The target is N-acetylmuramoyl-L-alanine amidase from Brocadia.

Target sequence: MESQLDRYSVRDWKYIVIHHSASASGCAAEFDRFHRVKRGWENGLGYHFVIGNGNGSGDGQVEIGNRWVKQIDGAHAGVQEYNHYGIGICLVGNFNGSYPTAAQMASLSALVDYLQERCRIPSENIIMHRHFRETECPGRNFPYYKLLAKTARW

Starting minibinder sequence: MSSSFFEDEEFTPEELLRAAKIQLKFLNRQIKKFKKSKGKSNLKKEIKVLKKHVEEIKIVIKELKKLN

Folding the sequences together gives this model.
């Protein structure tokens, strides 16, 4: 993972924002198509990363979005501050009715560790979408405090 | 068998409490930031959401402290 990501200079990112797709299946390419075609977003996929659940993408597979490659704003948060400074990570799944897979959580933890170190993001800035928007995203079953406990090294 | 986030882990109440306090710090800082921003009424919904989560995290912190 680190070698794939080290090819890019990074801008001043301040947050990591966790989302779910609210769908049982999917992948970055499918979500990119929906964002480009159905929502008319010229830059496509609104998230910077997508982590698959084995249904339409590999279980725990980390897919790098074009907005990360280009180091541009996300279209994931609905609040300018978090689109502009927030790295959007989407896990495939609907975690109101299910749980992230073990592979998804392992990949998420590794990706968050990498991004925290690369971008110097403190653990209090690893946040869920629902912390600042009126939404259930990333689902009631997302194990936020366990994630944060594993990454609490800043 | 691949290592799993859930299989690695029973977190202690102390570890979970630290994580909860970190999140409370974020919520309070964002409320302060949004209250200071120009056009406060434009961020009124966001402040309300943040305040709701402050009350929720305070409950989590209280319950975790009982386990110590």

Every structure and binding outcome described here is computed rather than measured.

Q: The starting design, our first reference, has no reliable modelled position on the target, so its contacts are unknown. What are L27K in its first helix and E46D in its second likely to do to binding?

A: Likely diminish it. The mutant cannot be placed reliably either, so no contacts explain the predicted drop.

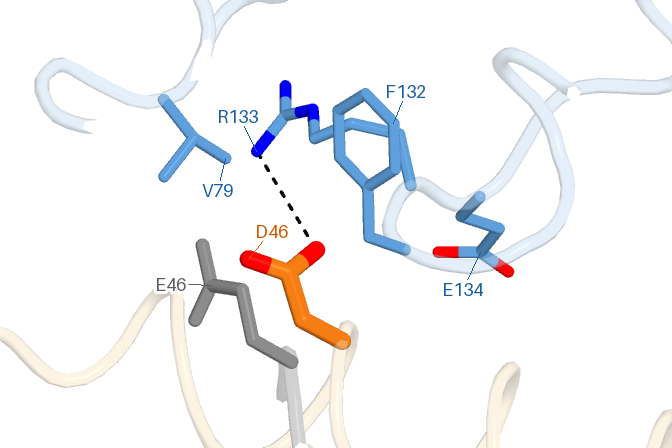
E46D near target V79, F132, R133 and E134, with the old side chain gray, the new one orange and target residues blue. These views use one predicted model apiece and draw its polar contacts as dashes; some don't hold up in repeat predictions, and the text doesn't count them.

Q: Do F5N, in the binder's opening loop, and A19K, in its first helix, compromise binding relative to the reference?

A: Yes, they are predicted to compromise it. With neither design settling convincingly on the target, the cause is unclear. The reference stays.

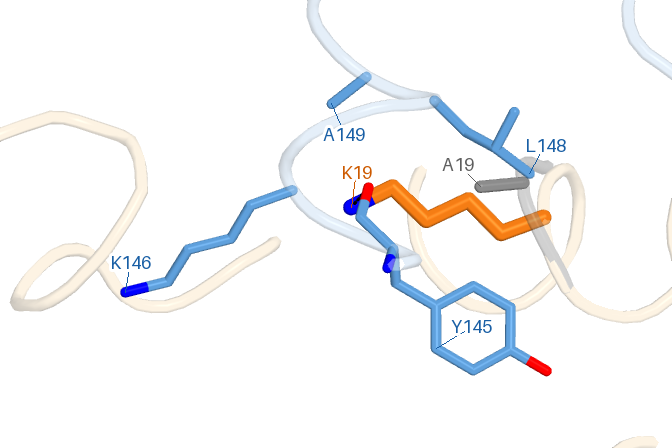
A19K near target Y145, K146, L148 and A149.

Q: Q23N shortens an amide side chain in the first helix by one carbon. Does this mutant bind better or worse than the reference?

A: Far better, by prediction, and it becomes the reference. The binder now docks convincingly, with N23 nestled against target Y144 and Y145 and hydrogen-bonded to both. The shorter side chain probably positions its amide for these bonds while letting the helix sit close.

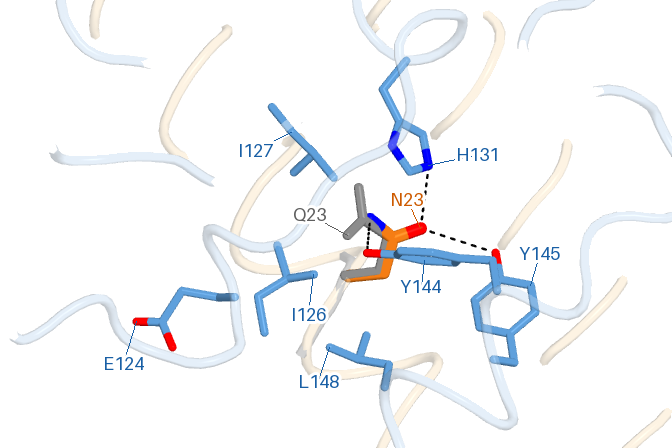
Q23N among target E124, I127, H131, Y144, Y145 and L148.

Q: In the first helix, E15 forms a salt bridge with target R153, while R29 forms one with target E124 and hydrogen-bonds to target N125. What are E15Y and R29A likely to do to binding?

A: Likely diminish it greatly. Y15 rests against target W154, A29 has no lasting partner, and both salt bridges disappear. Binder E9 and F11 also lose contacts. Lost charge pairing plausibly explains the predicted drop, though neither edit can be singled out.

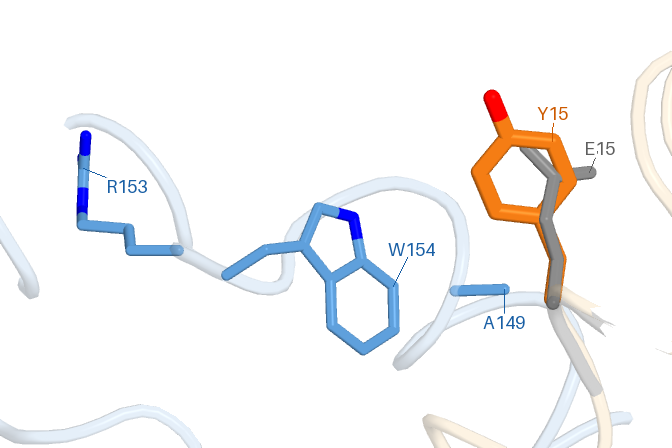
E15Y near target A149, R153 and W154.

Q: A20 in the first helix grazes target Y145, and E46 in the second lies against target V79. Do A20D and E46Q compromise binding?

A: Yes, severely, in the prediction. The mutant no longer docks reliably. Burying aspartate's charge beside an aromatic ring could be costly, but E46Q may also contribute.

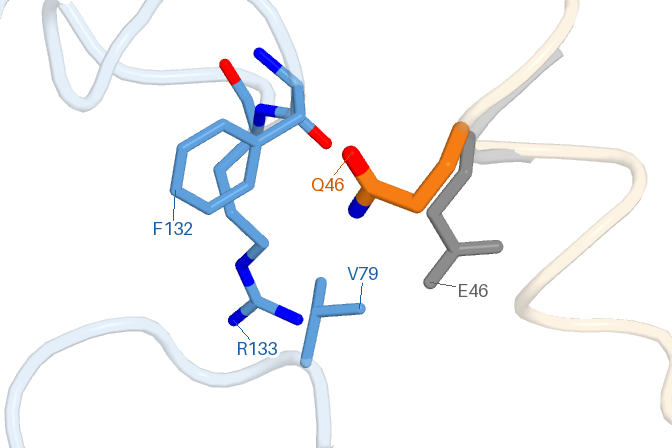
E46Q laid onto the reference's pose, near target V79, F132 and R133.

Q: Binder N23 hydrogen-bonds to target Y144 and Y145, and F26, a turn along the helix, nestles among target Y15, Y82, E124 and I127. Is binding better or worse with N23Q and F26W?

A: Worse; predicted binding drops sharply, and the binder's placement becomes uncertain. Restoring the starting glutamine may be enough to explain this, so whether the larger tryptophan fits remains open.

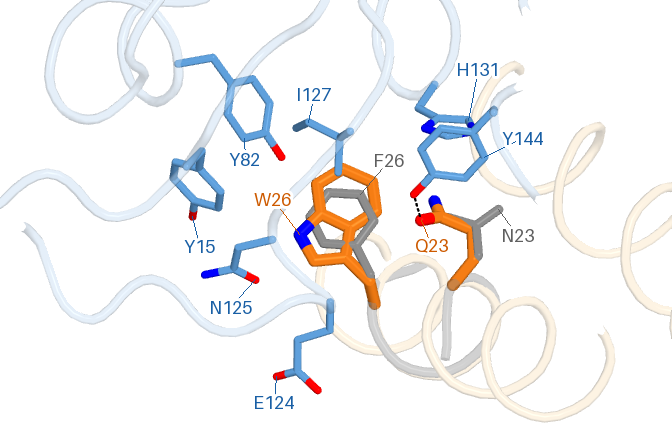
F26W and N23Q near target Y15, Y82, E124, I127, H131 and Y144.

Q: F34, late in the first helix, leans on target E81 and Y82, and binder E46 on target V79. What are F34Y and E46T likely to do to binding?

A: Likely enhance it, and both edits join Q23N in the reference. Y34 hydrogen-bonds to target E81 and Y82, while T46 only brushes target V79 and F132. The predicted gain comes despite binder E9 losing its salt bridges to target K150 and R153. Tyrosine's hydroxyl may help, as may removing a negative charge near target E81.

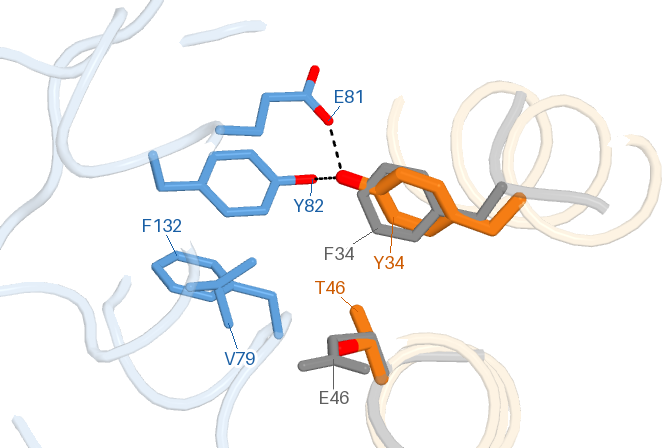
F34Y and E46T near target V79, E81, Y82 and F132.

Q: F5 in the binder's loop lightly touches target Y145 and K146. Does F5E compromise binding?

A: No, it is predicted to roughly match the reference, which stays. E5 finds no regular partner. Binder E9 regains its salt bridges while E10 and A20 lose contacts, perhaps an even trade.

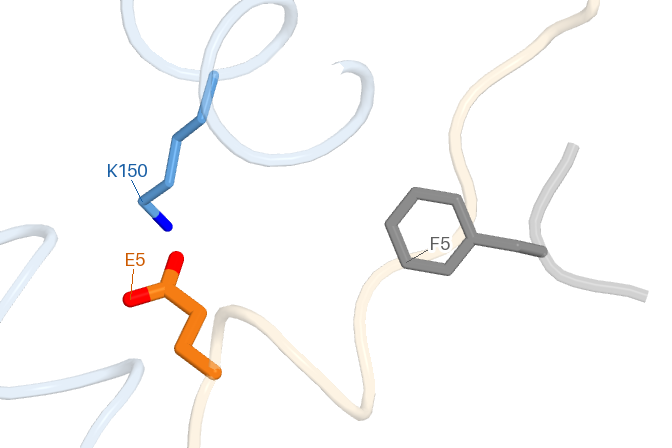
F5E near target K150, with the old binder laid onto the new pose.

Q: F5L replaces that same lightly engaged ring with leucine. Does this mutant bind better or worse?

A: Neither; predicted binding is about the same, and the edit is left behind. L5 meets target A102 instead, suggesting that this end of the loop can shift with little consequence.

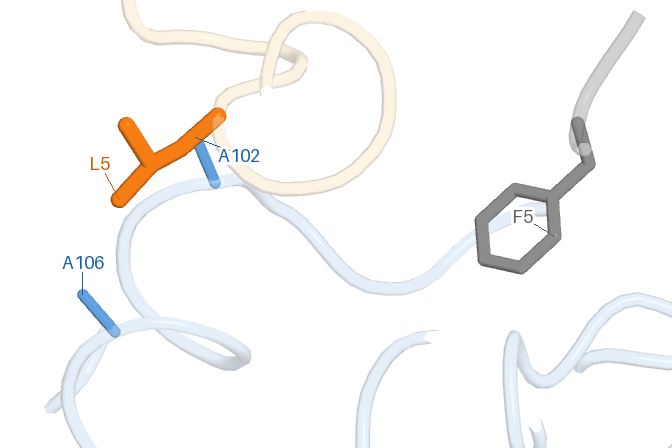
F5L near target A102 and A106, with the old binder laid onto the new pose.

Q: In the reference, A20 sits against target Y145, which binder F5 also skims. What are F5L and A20I together likely to do to binding?

A: Likely nothing, so neither is kept. L5 has no lasting contact, and I20 still meets target Y145. Binder Q30 gains a hydrogen bond to target E81, while binder I57 loses touch with target Y145. Position 20 seems to tolerate a larger nonpolar group without benefiting.

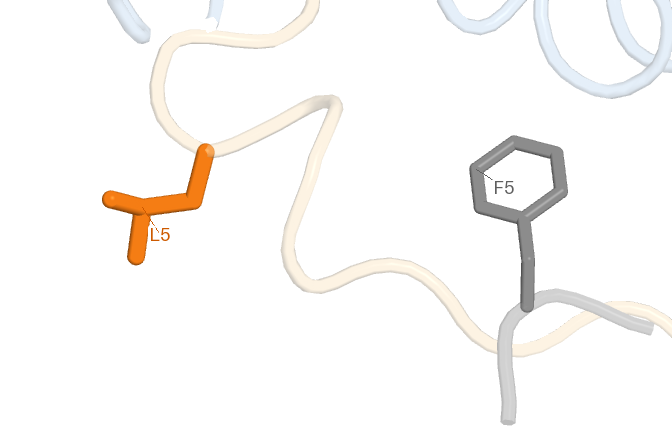
F5L, with the old binder laid onto the new pose and no target residue close enough to draw.

Q: S4 in the binder's loop makes no persistent contact with the target. Does S4D compromise binding?

A: No, modelled binding is about level, and the reference stays. D4 is equally unengaged, so its charge probably remains in solvent. New contacts elsewhere, including a hydrogen bond from binder K33 to target Y15, bring no evident advantage.

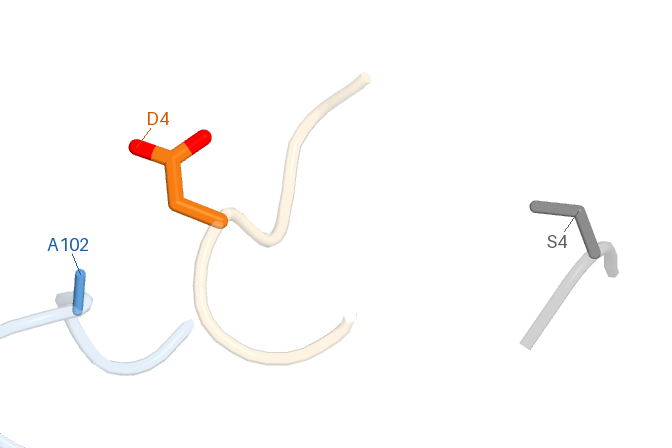
S4D near target A102, with the old binder laid onto the new pose.

Q: T12 in the binder's loop has no regular partner, while L50 in the second helix rests on target F132. Is binding better or worse with T12S and L50M?

A: Neither; it is expected to be about the same, and the reference stands. S12 stays free, and M50 reaches target Y82 as well as F132. Binder L27 and I57 lose contacts, which may offset methionine's longer reach.

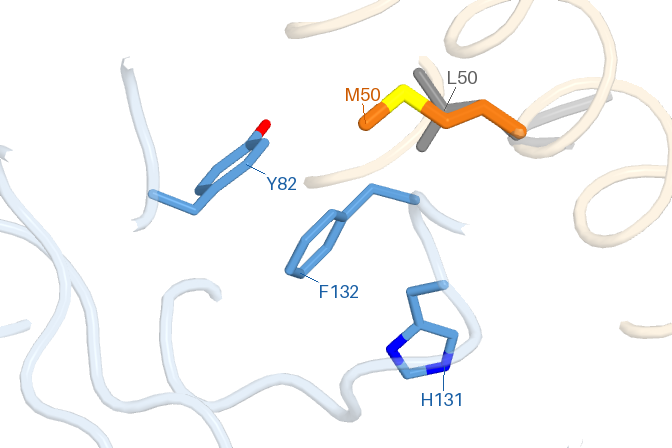
L50M near target Y82, H131 and F132.

Q: F11 in the binder's loop lies across target K146, A149, K150 and R153, and V49 in the second helix meets target F132, R133 and E134. What are F11Q and V49I likely to do to binding?

A: Likely diminish it. I49 keeps the same partners, but Q11 retains only target K146, and binder E10 and E15 lose their hold on target R153. Losing the broad ring, which may anchor the loop, is the likelier cause, though the edits are not tested separately.

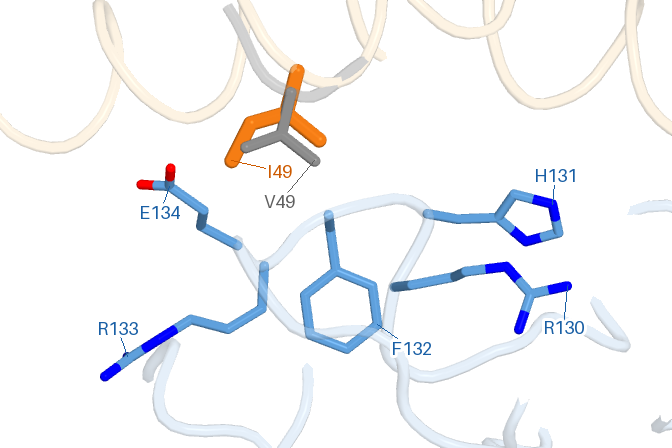
V49I near target R130, H131, F132, R133 and E134.

Q: A19 in the first helix tucks against target L148 and A149. Does A19I compromise binding?

A: Yes, predicted binding weakens. I19 keeps both partners and adds target Y145, but binder E10 loses its backbone hydrogen bond to target R153, and binder F11 lets go of target K150 and R153. The branched side chain may act as a wedge where alanine allows a close fit.

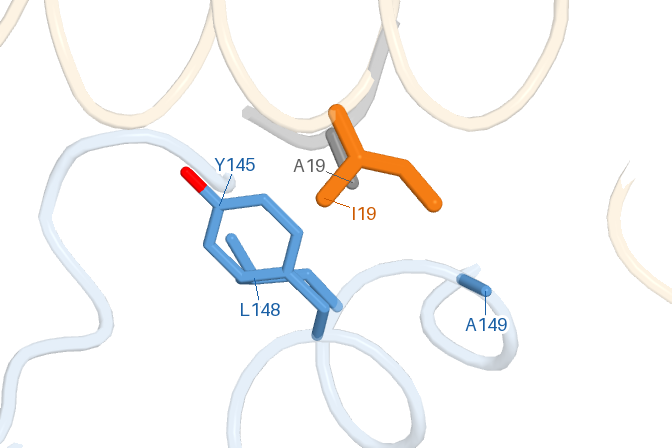
A19I near target Y145, L148 and A149.

Q: In the reference's first helix, N23 hydrogen-bonds to target H131, Y144 and Y145, and Y34 to target E81 and Y82. Does a mutant with N23S and Y34V bind better or worse?

A: Worse; computed binding drops steeply. S23 merely rests against target Y144, and V34 has no lasting contact. Serine is probably too short for the same hydrogen bonds, and valine's side chain cannot form any. Each edit's share of the loss is unknown.

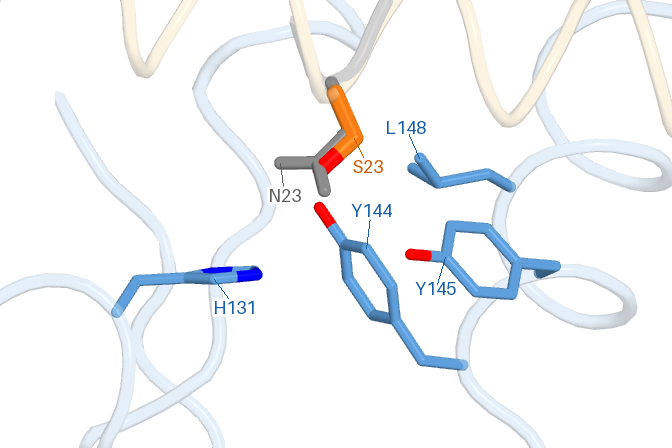
N23S near target H131, Y144, Y145 and L148.

Q: D8 in the binder's loop forms a salt bridge with target K146. What is D8L likely to do to binding?

A: Likely nothing, and the edit is not kept. L8 settles against target A102, binder F5 and F6 gain contacts, and binder E9 pairs with target K150. The loop seems able to rearrange and make up for the lost bridge.

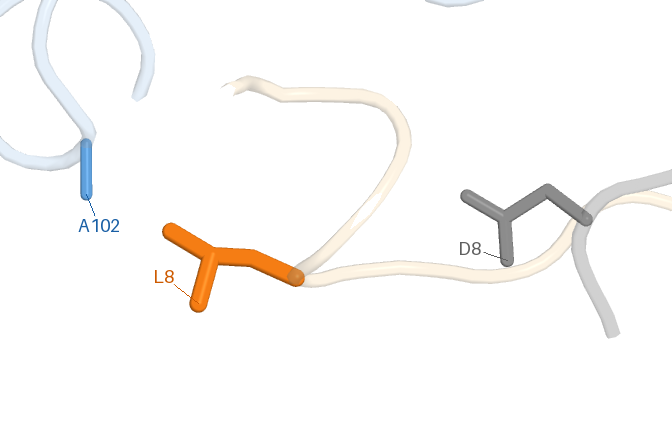
D8L near target A102, with the old binder laid onto the new pose.

The best design overall carries Q23N, F34Y and E46T, and is predicted to bind far better than the start.

Final sequence: MSSSFFEDEEFTPEELLRAAKINLKFLNRQIKKYKKSKGKSNLKKTIKVLKKHVEEIKIVIKELKKLN

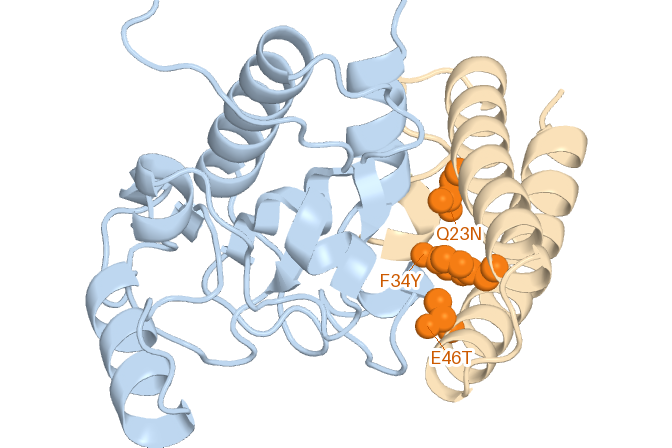
The whole final complex, with the target pale blue, the binder pale orange and side chains that differ from the start as orange spheres.

The predictions favor a binder whose first helix carries most of the interface. The clearest preference is asparagine at position 23, hydrogen-bonding to target H131, Y144 and Y145, followed by a small side chain at 19 against target L148 and A149. Paired edits also support tyrosine at 34 beside target E81 and Y82, alongside threonine at 46, an aromatic ring at 11, and charges at 15 and 29 that complement target R153 and E124. Binder F26 sits among target Y15, Y82 and I127, while nonpolar side chains at binder positions 49 and 50 cover target F132.

The predictions disfavor glutamine at binder position 23 and bulk at 19. Less certainly, they disfavor serine at 23, valine at 34, a negative charge at 20, and removing the ring at 11 or the salt bridges at 15 and 29. Loop positions 4, 5 and 8 tolerate the single edits tried, and added contacts alone do not ensure better predicted binding.